The starting design is an antibody Fv modelled against the Mth938-like domain-containing protein. All structures and binding effects here come from computational prediction, and none from laboratory measurement.

Target: MIDSYSFGRIVIDGKTYTSDVIIYPDNVNDCWWRKSGHLLQNEDLTDVIQYNPEVLIVGTGDNGLMKVPNDTKQFLESKGIELISEETRKACDIYNKLKGRRKVVAAFHLTC

Starting design: VH: QVQLQQSDAELVKPGASVKISCKASGYTFTNQPIHWAKQKPEQGLEWIGYIKPANGDTKYNEKFKGKATLTADKSSSTAYMQLNSLTSEDSAVYFCKRGFLAHWGQGTTLTVSS VL: DIQMTQSPASLSVSVGETVTITCRASENIDDLLAWYQQKQGKSPQLLVYAASYLKDGVPSRFSGSGSGTQYSLKINSLQSEDFGSYYCQHSEKYPLTFGGGTRLEIK

Predicted structure:
Amino acid sequence: MIDSYSFGRIVIDGKTYTSDVIIYPDNVNDCWWRKSGHLLQNEDLTDVIQYNPEVLIVGTGDNGLMKVPNDTKQFLESKGIELISEETRKACDIYNKLKGRRKVVAAFHLTC
Amino acid sequence: QVQLQQSDAELVKPGASVKISCKASGYTFTNQPIHWAKQKPEQGLEWIGYIKPANGDTKYNEKFKGKATLTADKSSSTAYMQLNSLTSEDSAVYFCKRGFLAHWGQGTTLTVSS
Amino acid sequence: DIQMTQSPASLSVSVGETVTITCRASENIDDLLAWYQQKQGKSPQLLVYAASYLKDGVPSRFSGSGSGTQYSLKINSLQSEDFGSYYCQHSEKYPLTFGGGTRLEIK
Repeated sequence: MIDSYSFGRIVIDGKTYTSDVIIYPDNVNDCWWRKSGHLLQNEDLTDVIQYNPEVLIVGTGDNGLMKVPNDTKQFLESKGIELISEETRKACDIYNKLKGRRKVVAAFHLTC
Repeated sequence: QVQLQQSDAELVKPGASVKISCKASGYTFTNQPIHWAKQKPEQGLEWIGYIKPANGDTKYNEKFKGKATLTADKSSSTAYMQLNSLTSEDSAVYFCKRGFLAHWGQGTTLTVSS
Repeated sequence: DIQMTQSPASLSVSVGETVTITCRASENIDDLLAWYQQKQGKSPQLLVYAASYLKDGVPSRFSGSGSGTQYSLKINSLQSEDFGSYYCQHSEKYPLTFGGGTRLEIK
């Protein structure tokens, strides 16, 4: 359950995180790092692909500045992973609505 | 590049059975459930049920229990819906659909003529 | 079962007009509502999921709103390609019932 989100800060199940996160059903990766800060590439998602969720929810930052390029979208689609990409505030809302009803993983950029 | 290709239209007699296919391509078939829906021209859409191809788990709308049987063949990436004891009430277009964000098959028209 | 009551059943409008289609659920569906467009002879296409989020590629003249038991799809500045049928569907619990549909026709 995402309790709150603001620029650079997310509270998940009562715990505060200040770096970009990947949220799995049973744990949080709190040291998620991308090769390019505003570009989500296939190599940034290796563990997510291995987990094999039904839905990946990507939070593109508070102002939506992280880009998800077409080749990343196509790669996820080929794995049968449905992609939802929204500004992180909206992505948090979608995650809370879906997490108990689908096999969902969330990857959130917390800042710009 | 995700595609759901359904089998051709069917013309069948009352009392028969029919098996409609839904062949998936462009993704890992076992990673998403396949839903089925019925549409009659003047009655809109009805949800029939789903199958999870990975393990064969199904869920049916109670209205269609005994009428529809959902199966999947992982080796051919194909979902099937069998409809039994056909009557004119079963004449409709039937769709398969993949996943939450919805990729739909093109539809299969079933005509049950007496 | 959750009943979905959709209105109006049909609507005749001109290009450039703004339209609102409503969907009422017989019980709370917690924004778990999708809107579909179906053009004559074609499969339905997803427009809106989770009540208010547009699927990628859907024009911004479409918007979804509502909560609880009452939901709406709004189409601003109708285009000629927007004519067809519209359906809501909930996913709160099984069975995943549809609204009765709204046929949108050119005036």

Residues are numbered sequentially along each chain. Heavy-chain CDR-H1 lies along the end of a target helix and nearby loops, while CDR-H3 meets the strand carrying Glu82 and Ile84. The light chain covers the target helix from Lys90 to Leu98 and reaches Arg101. Each candidate is made from, and compared with, the best design so far, called the template.

## Candidate 1

Heavy-chain G26S comes with light-chain D31G/Y53D. Gly26 grazes target Glu77 and Ser78, Asp31 pairs with target Lys97, and Tyr53 rests on target Lys90 and Ile94 and hydrogen-bonds to Asp93. Do these edits qualify as an improvement?

Result: They don't; predicted binding falls sharply, and no reliable pose emerges. Losing a salt bridge and an aromatic contact may both matter, but the edits cannot be judged separately.

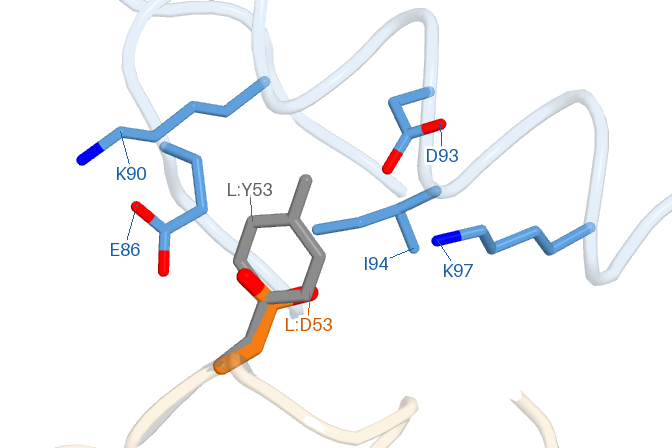
Light-chain Y53D overlaid on the template's pose near target Lys90, Asp93 and Ile94, with the old side chain gray, the new one orange and target residues blue. The close-ups each come from a single predicted structure, whose polar contacts are dashed; the text counts only contacts that most of the models share.

## Candidate 2

Heavy-chain Phe100 lies against target Ile84, Leu98 and Arg102, its backbone bonded to Glu82. Is binding diminished by F100H?

Result: Yes, it is predicted to be greatly diminished, with no dependable placement. The smaller, more polar histidine probably suits this largely hydrophobic patch poorly.

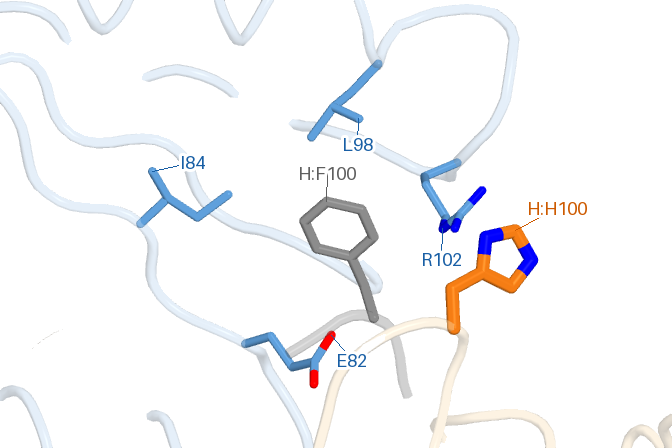
Heavy-chain F100H overlaid on the template's pose near target Ile84, Leu98 and Arg102.

## Candidate 3

Heavy-chain Thr28 touches target Lys79 and shares a backbone hydrogen bond with Ser78. Would T28I hold the target more firmly?

Result: No, about as firmly in the model, so the template stands. Isoleucine keeps both contacts, suggesting that threonine's hydroxyl matters little.

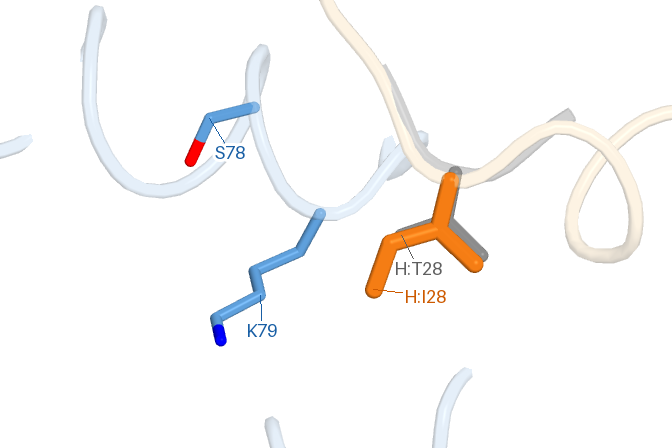
Heavy-chain T28I beside target Ser78 and Lys79.

## Candidate 4

Light-chain Ser91 has no consistent contact with the target. Does the S91D variant bind more tightly than the template?

Result: Yes, it is predicted to bind more tightly and becomes the template. Asp91 forms a salt bridge with target Arg102. This pairing likely explains the gain, even though heavy-chain Arg98 loses its bridge to target Glu77.

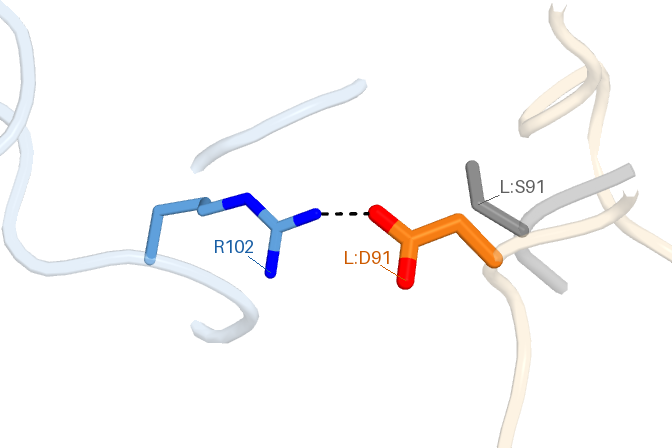
Light-chain S91D beside target Arg102.

## Candidate 5

Heavy-chain F100R/L101F comes with light-chain S52P. Phe100 contacts target Leu98 and Arg102, Leu101 contacts Glu82 and Ile84, and both bond to Glu82 through their backbones. Ser52 brushes target Lys97. Does this set make the cut?

Result: It doesn't; modelled binding drops steeply. Arg100 sits near the like-charged target Arg102, Phe101 misses Ile84, and Pro52 makes no lasting contact. Both backbone bonds disappear, and heavy-chain Arg98 trades target Glu82 for Glu77. Repulsion and a disturbed CDR-H3 are plausible causes.

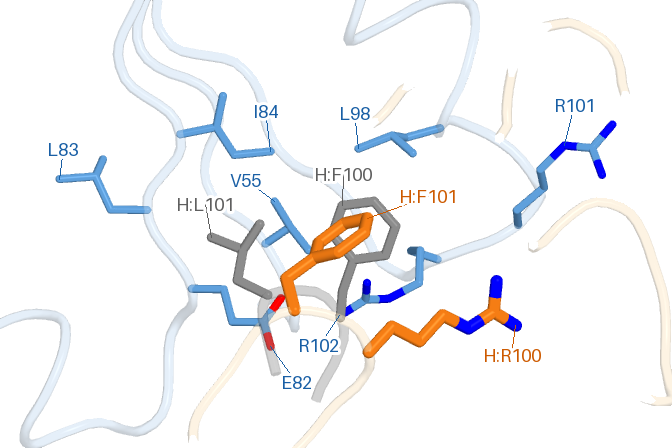
Heavy-chain F100R/L101F near target Glu82, Ile84, Leu98 and Arg102.

## Candidate 6

Heavy-chain Asn31 touches target Gly80 and hydrogen-bonds to Asn52 and the Lys79 backbone. Does N31Q weaken binding?

Result: No, predicted binding is about the same, and the edit is not kept. Gln31 still bonds to target Asn52, but its backbone partners become Asn52 and Pro53. The longer amide seems to exchange one workable arrangement for another.

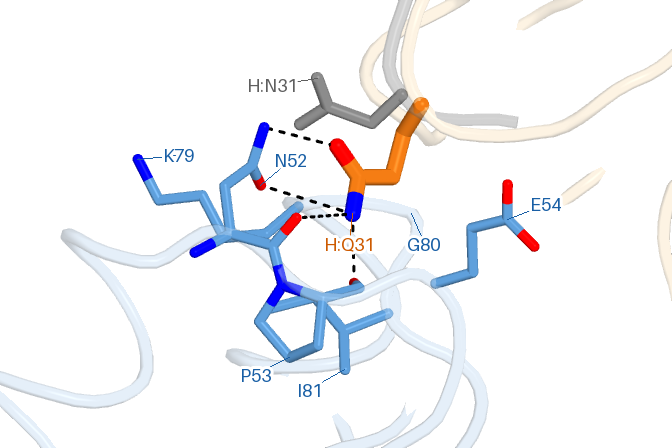
Heavy-chain N31Q among target Asn52, Pro53, Lys79 and Gly80.

## Candidate 7

Heavy-chain L101V comes with light-chain D31S/D91Y. Leu101 sits on target Glu82 and Ile84, while Asp31 and Asp91 pair with target Lys97 and Arg102. Would these edits give a firmer hold?

Result: No, the predicted hold is far weaker, and the pose is uncertain. Removing both acids from a basic surface is a likely cause, though the shorter valine may contribute.

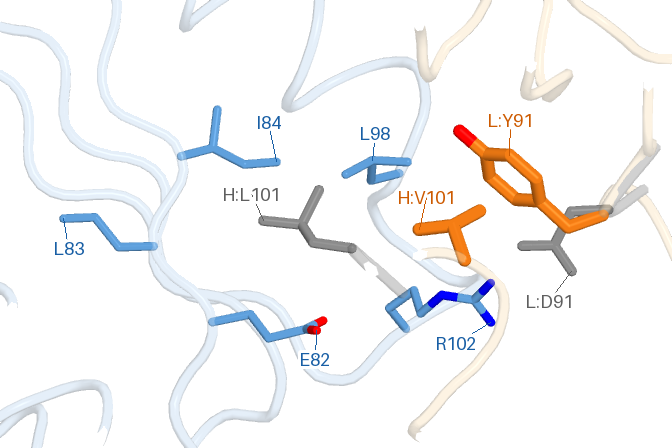
Light-chain D91Y and heavy-chain L101V overlaid on the template's pose near target Glu82, Ile84 and Arg102.

## Candidate 8

Light-chain Tyr53 lies on target Lys90, Asp93 and Ile94, hydrogen-bonding to Asp93. Is binding tighter with Y53W?

Result: No; computed binding is weaker, so tyrosine stays. Trp53 retains target Lys90 and Ile94 and reaches Glu86, but loses the Asp93 bond. Light-chain Tyr49 also leaves target Ile94. Extra ring area apparently cannot replace tyrosine's fit and hydroxyl.

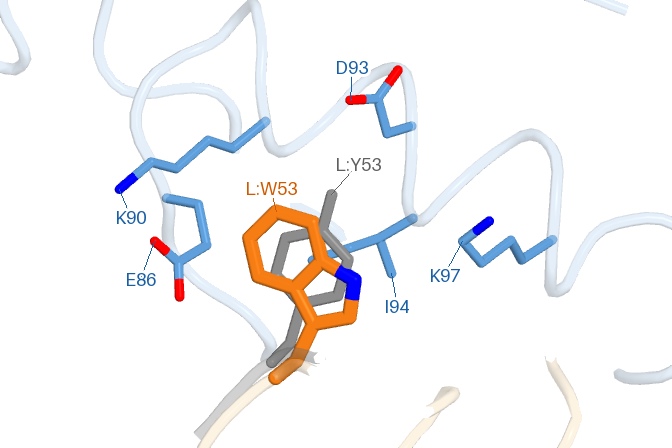
Light-chain Y53W near target Glu86, Lys90, Asp93 and Ile94.

## Candidate 9

Heavy-chain Gln32 hydrogen-bonds to the backbones of target Glu54 and Gly80 and touches Glu82. Does Q32Y count as an improvement?

Result: It doesn't; predicted binding is much poorer, with no convincing pose. A rigid, bulky ring probably cannot reproduce the bonds of glutamine's slender amide.

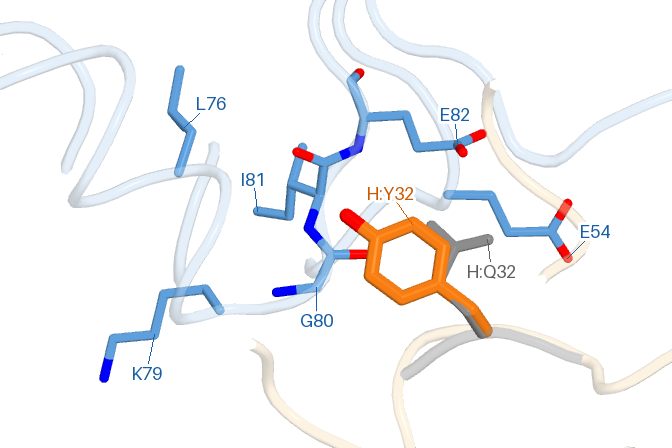
Heavy-chain Q32Y overlaid on the template's pose near target Glu54, Gly80 and Glu82.

## Candidate 10

Heavy-chain Leu101 rests against target Glu82 and Ile84, with a backbone bond to Glu82. Is binding reduced by L101E?

Result: Yes, severely in the prediction, which yields no trustworthy pose. Glutamate would put a negative charge beside target Glu82 and remove hydrophobic cover from Ile84, both likely penalties.

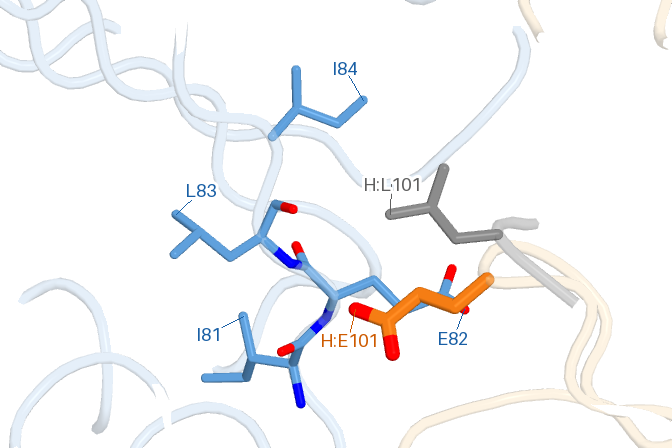
Heavy-chain L101E overlaid on the template's pose near target Glu82 and Ile84.

## Candidate 11

Light-chain Leu32 leans on target Arg101. Would L32D strengthen the binder's grip?

Result: No, the modelled grip is much weaker. Asp32 does form a salt bridge with target Arg101, but light-chain Tyr53 loses its bond to target Asp93. The contacts hardly explain so large a drop; crowding among light-chain Asp31, Asp32, Asp91 and Glu92, all negative, is one possibility.

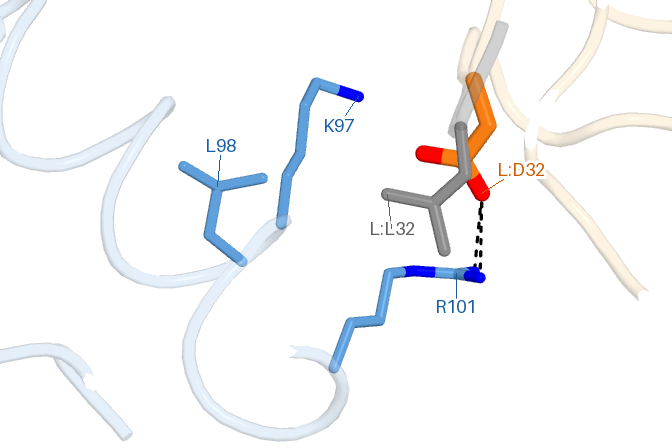
Light-chain L32D near target Lys97, Leu98 and Arg101.

## Candidate 12

Heavy-chain Phe100 contacts target Leu98 and Arg102 and bonds to Glu82 through its backbone. Does the F100Y variant bind more tightly?

Result: Yes, predicted binding is tighter, and this becomes the template. Tyr100 keeps those contacts and recovers target Ile84, while light-chain Leu32 gains contact with target Lys97. No hydrogen bond appears for the hydroxyl, so better packing is the likelier reason.

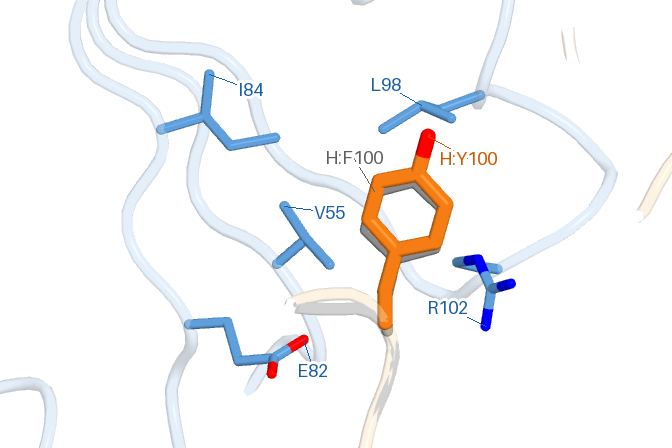
Heavy-chain F100Y among target Glu82, Ile84, Leu98 and Arg102.

## Candidate 13

Heavy-chain Tyr100 covers target Ile84, Leu98 and Arg102. Does Y100S earn a place in the template?

Result: It doesn't; computed binding goes down sharply. Ser100 hydrogen-bonds to target Glu82 and Arg102, but the ring's packing is gone, as is the salt bridge from light-chain Asp91. New polar bonds appear to be a poor substitute for filling this patch.

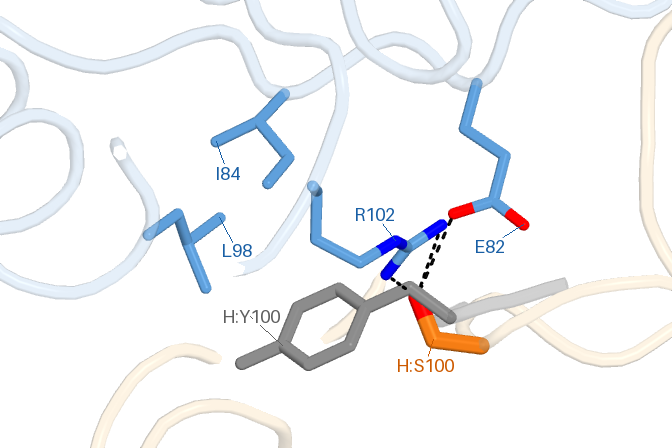
Heavy-chain Y100S among target Glu82, Ile84, Leu98 and Arg102.

## Candidate 14

Heavy-chain P33K comes with light-chain E92Y/L96Y. Pro33 only skims target Glu54, Glu92 pairs with target Arg101, and Leu96 has no regular target contact. Is binding diminished in this variant?

Result: No; it is predicted to be enhanced, and all three edits enter the template. Lys33 forms a salt bridge with target Glu54. Tyr92 gives up the charge pair but lies against target Arg101 and bonds to it through the backbone. Tyr96 remains off the target. Either new interaction could help, but no single edit can be credited.

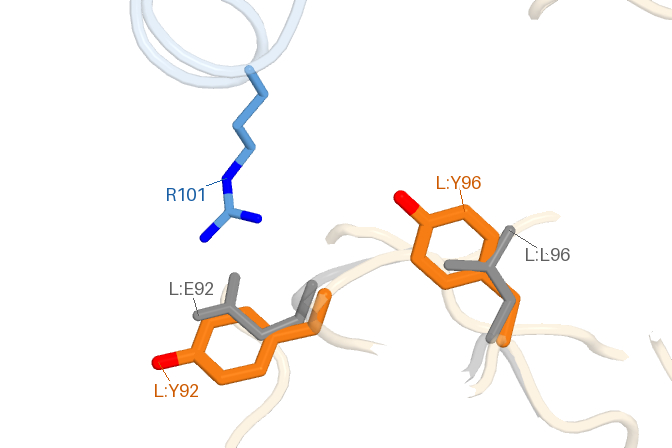
Light-chain E92Y/L96Y with target Arg101.

## Candidate 15

Heavy-chain K33S/L101P comes with light-chain Y53I. Lys33 pairs with target Glu54, Leu101 meets Glu82 and Ile84, and Tyr53 meets Lys90, Asp93 and Ile94. Would the target be held more firmly?

Result: No, far less firmly by prediction, with no credible pose. Serine lacks the charge, proline the backbone NH, and isoleucine the ring and hydroxyl. Any of these losses could contribute.

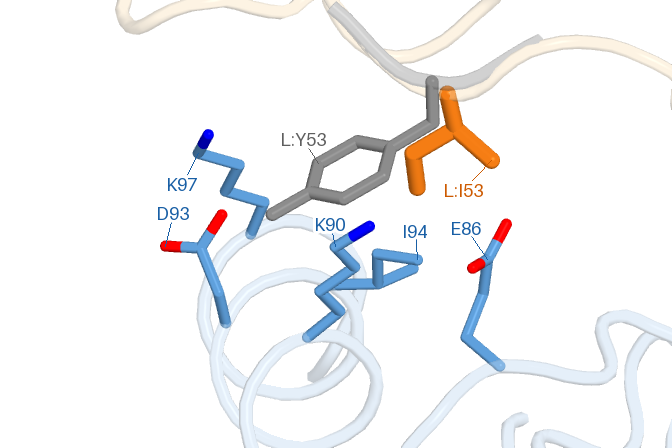
Light-chain Y53I overlaid on the template's pose near target Lys90, Asp93 and Ile94.

## Candidate 16

Heavy-chain Y100K comes with light-chain D31N/Y53S. Tyr100 sits on target Ile84, Leu98 and Arg102, Asp31 pairs with Lys97, and Tyr53 contacts Lys90, Asp93 and Ile94. Does this variant bind more tightly than the template?

Result: No; predicted binding is far weaker, and the model cannot place it reliably. Two rings and a salt bridge go together, and lysine may repel target Arg102, so the cause is probably shared.

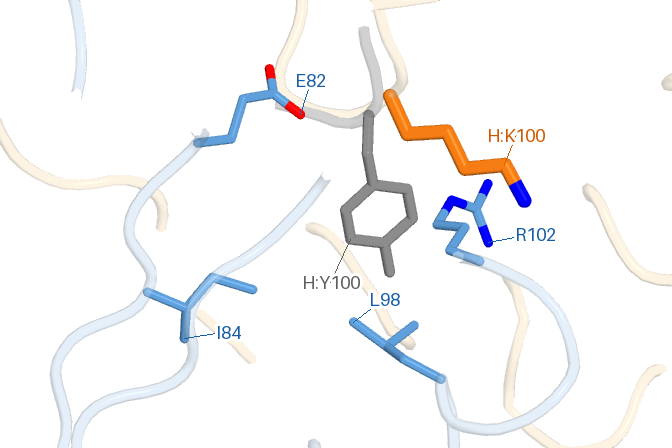
Heavy-chain Y100K overlaid on the template's pose near target Ile84, Leu98 and Arg102.

## What the target favors

The best design is candidate 14, carrying heavy-chain P33K/F100Y and light-chain S91D/E92Y/L96Y. Its modelled interface is confident, and it is predicted to bind far better than the start.

Final design: VH: QVQLQQSDAELVKPGASVKISCKASGYTFTNQKIHWAKQKPEQGLEWIGYIKPANGDTKYNEKFKGKATLTADKSSSTAYMQLNSLTSEDSAVYFCKRGYLAHWGQGTTLTVSS VL: DIQMTQSPASLSVSVGETVTITCRASENIDDLLAWYQQKQGKSPQLLVYAASYLKDGVPSRFSGSGSGTQYSLKINSLQSEDFGSYYCQHDYKYPYTFGGGTRLEIK

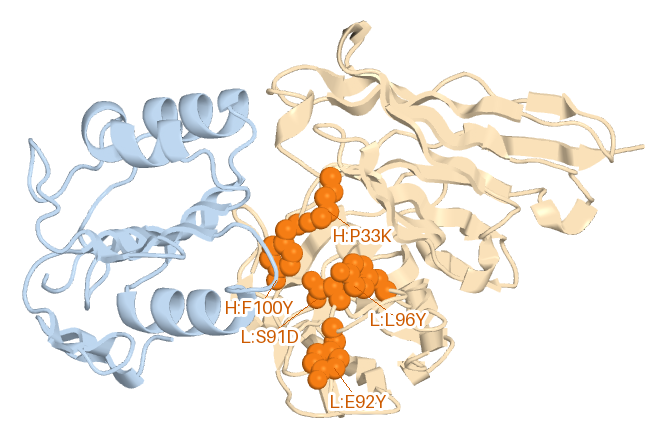
The final complex, with the target pale blue, the binder pale orange and side chains that differ from the start as orange spheres.

At the centre, the predictions favor a large aromatic ring at heavy-chain position 100, tyrosine over phenylalanine, against target Ile84, Leu98 and Arg102. Beside it they favor heavy-chain Leu101, with both backbones bonded to target Glu82. Heavy-chain Gln32 suits the target's backbone at Glu54 and Gly80, and light-chain Tyr53 offers both packing on target Ile94 and a bond to Asp93. Heavy-chain positions 28 and 31 tolerate the similar side chains tried.

Around this core, the predictions favor well-placed opposite charges, most clearly light-chain Asp91 with target Arg102. Light-chain Asp31 with target Lys97 and heavy-chain Lys33 with target Glu54 fit the pattern, though neither is tested alone. Target Arg101 accepts packing from light-chain Leu32 and Tyr92.

The predictions argue against smaller polar residues at heavy-chain 100, an acid at heavy-chain 101, and bulkier replacements for heavy-chain Gln32 or light-chain Tyr53. They also disfavor an acid at light-chain 32, even though it forms a salt bridge.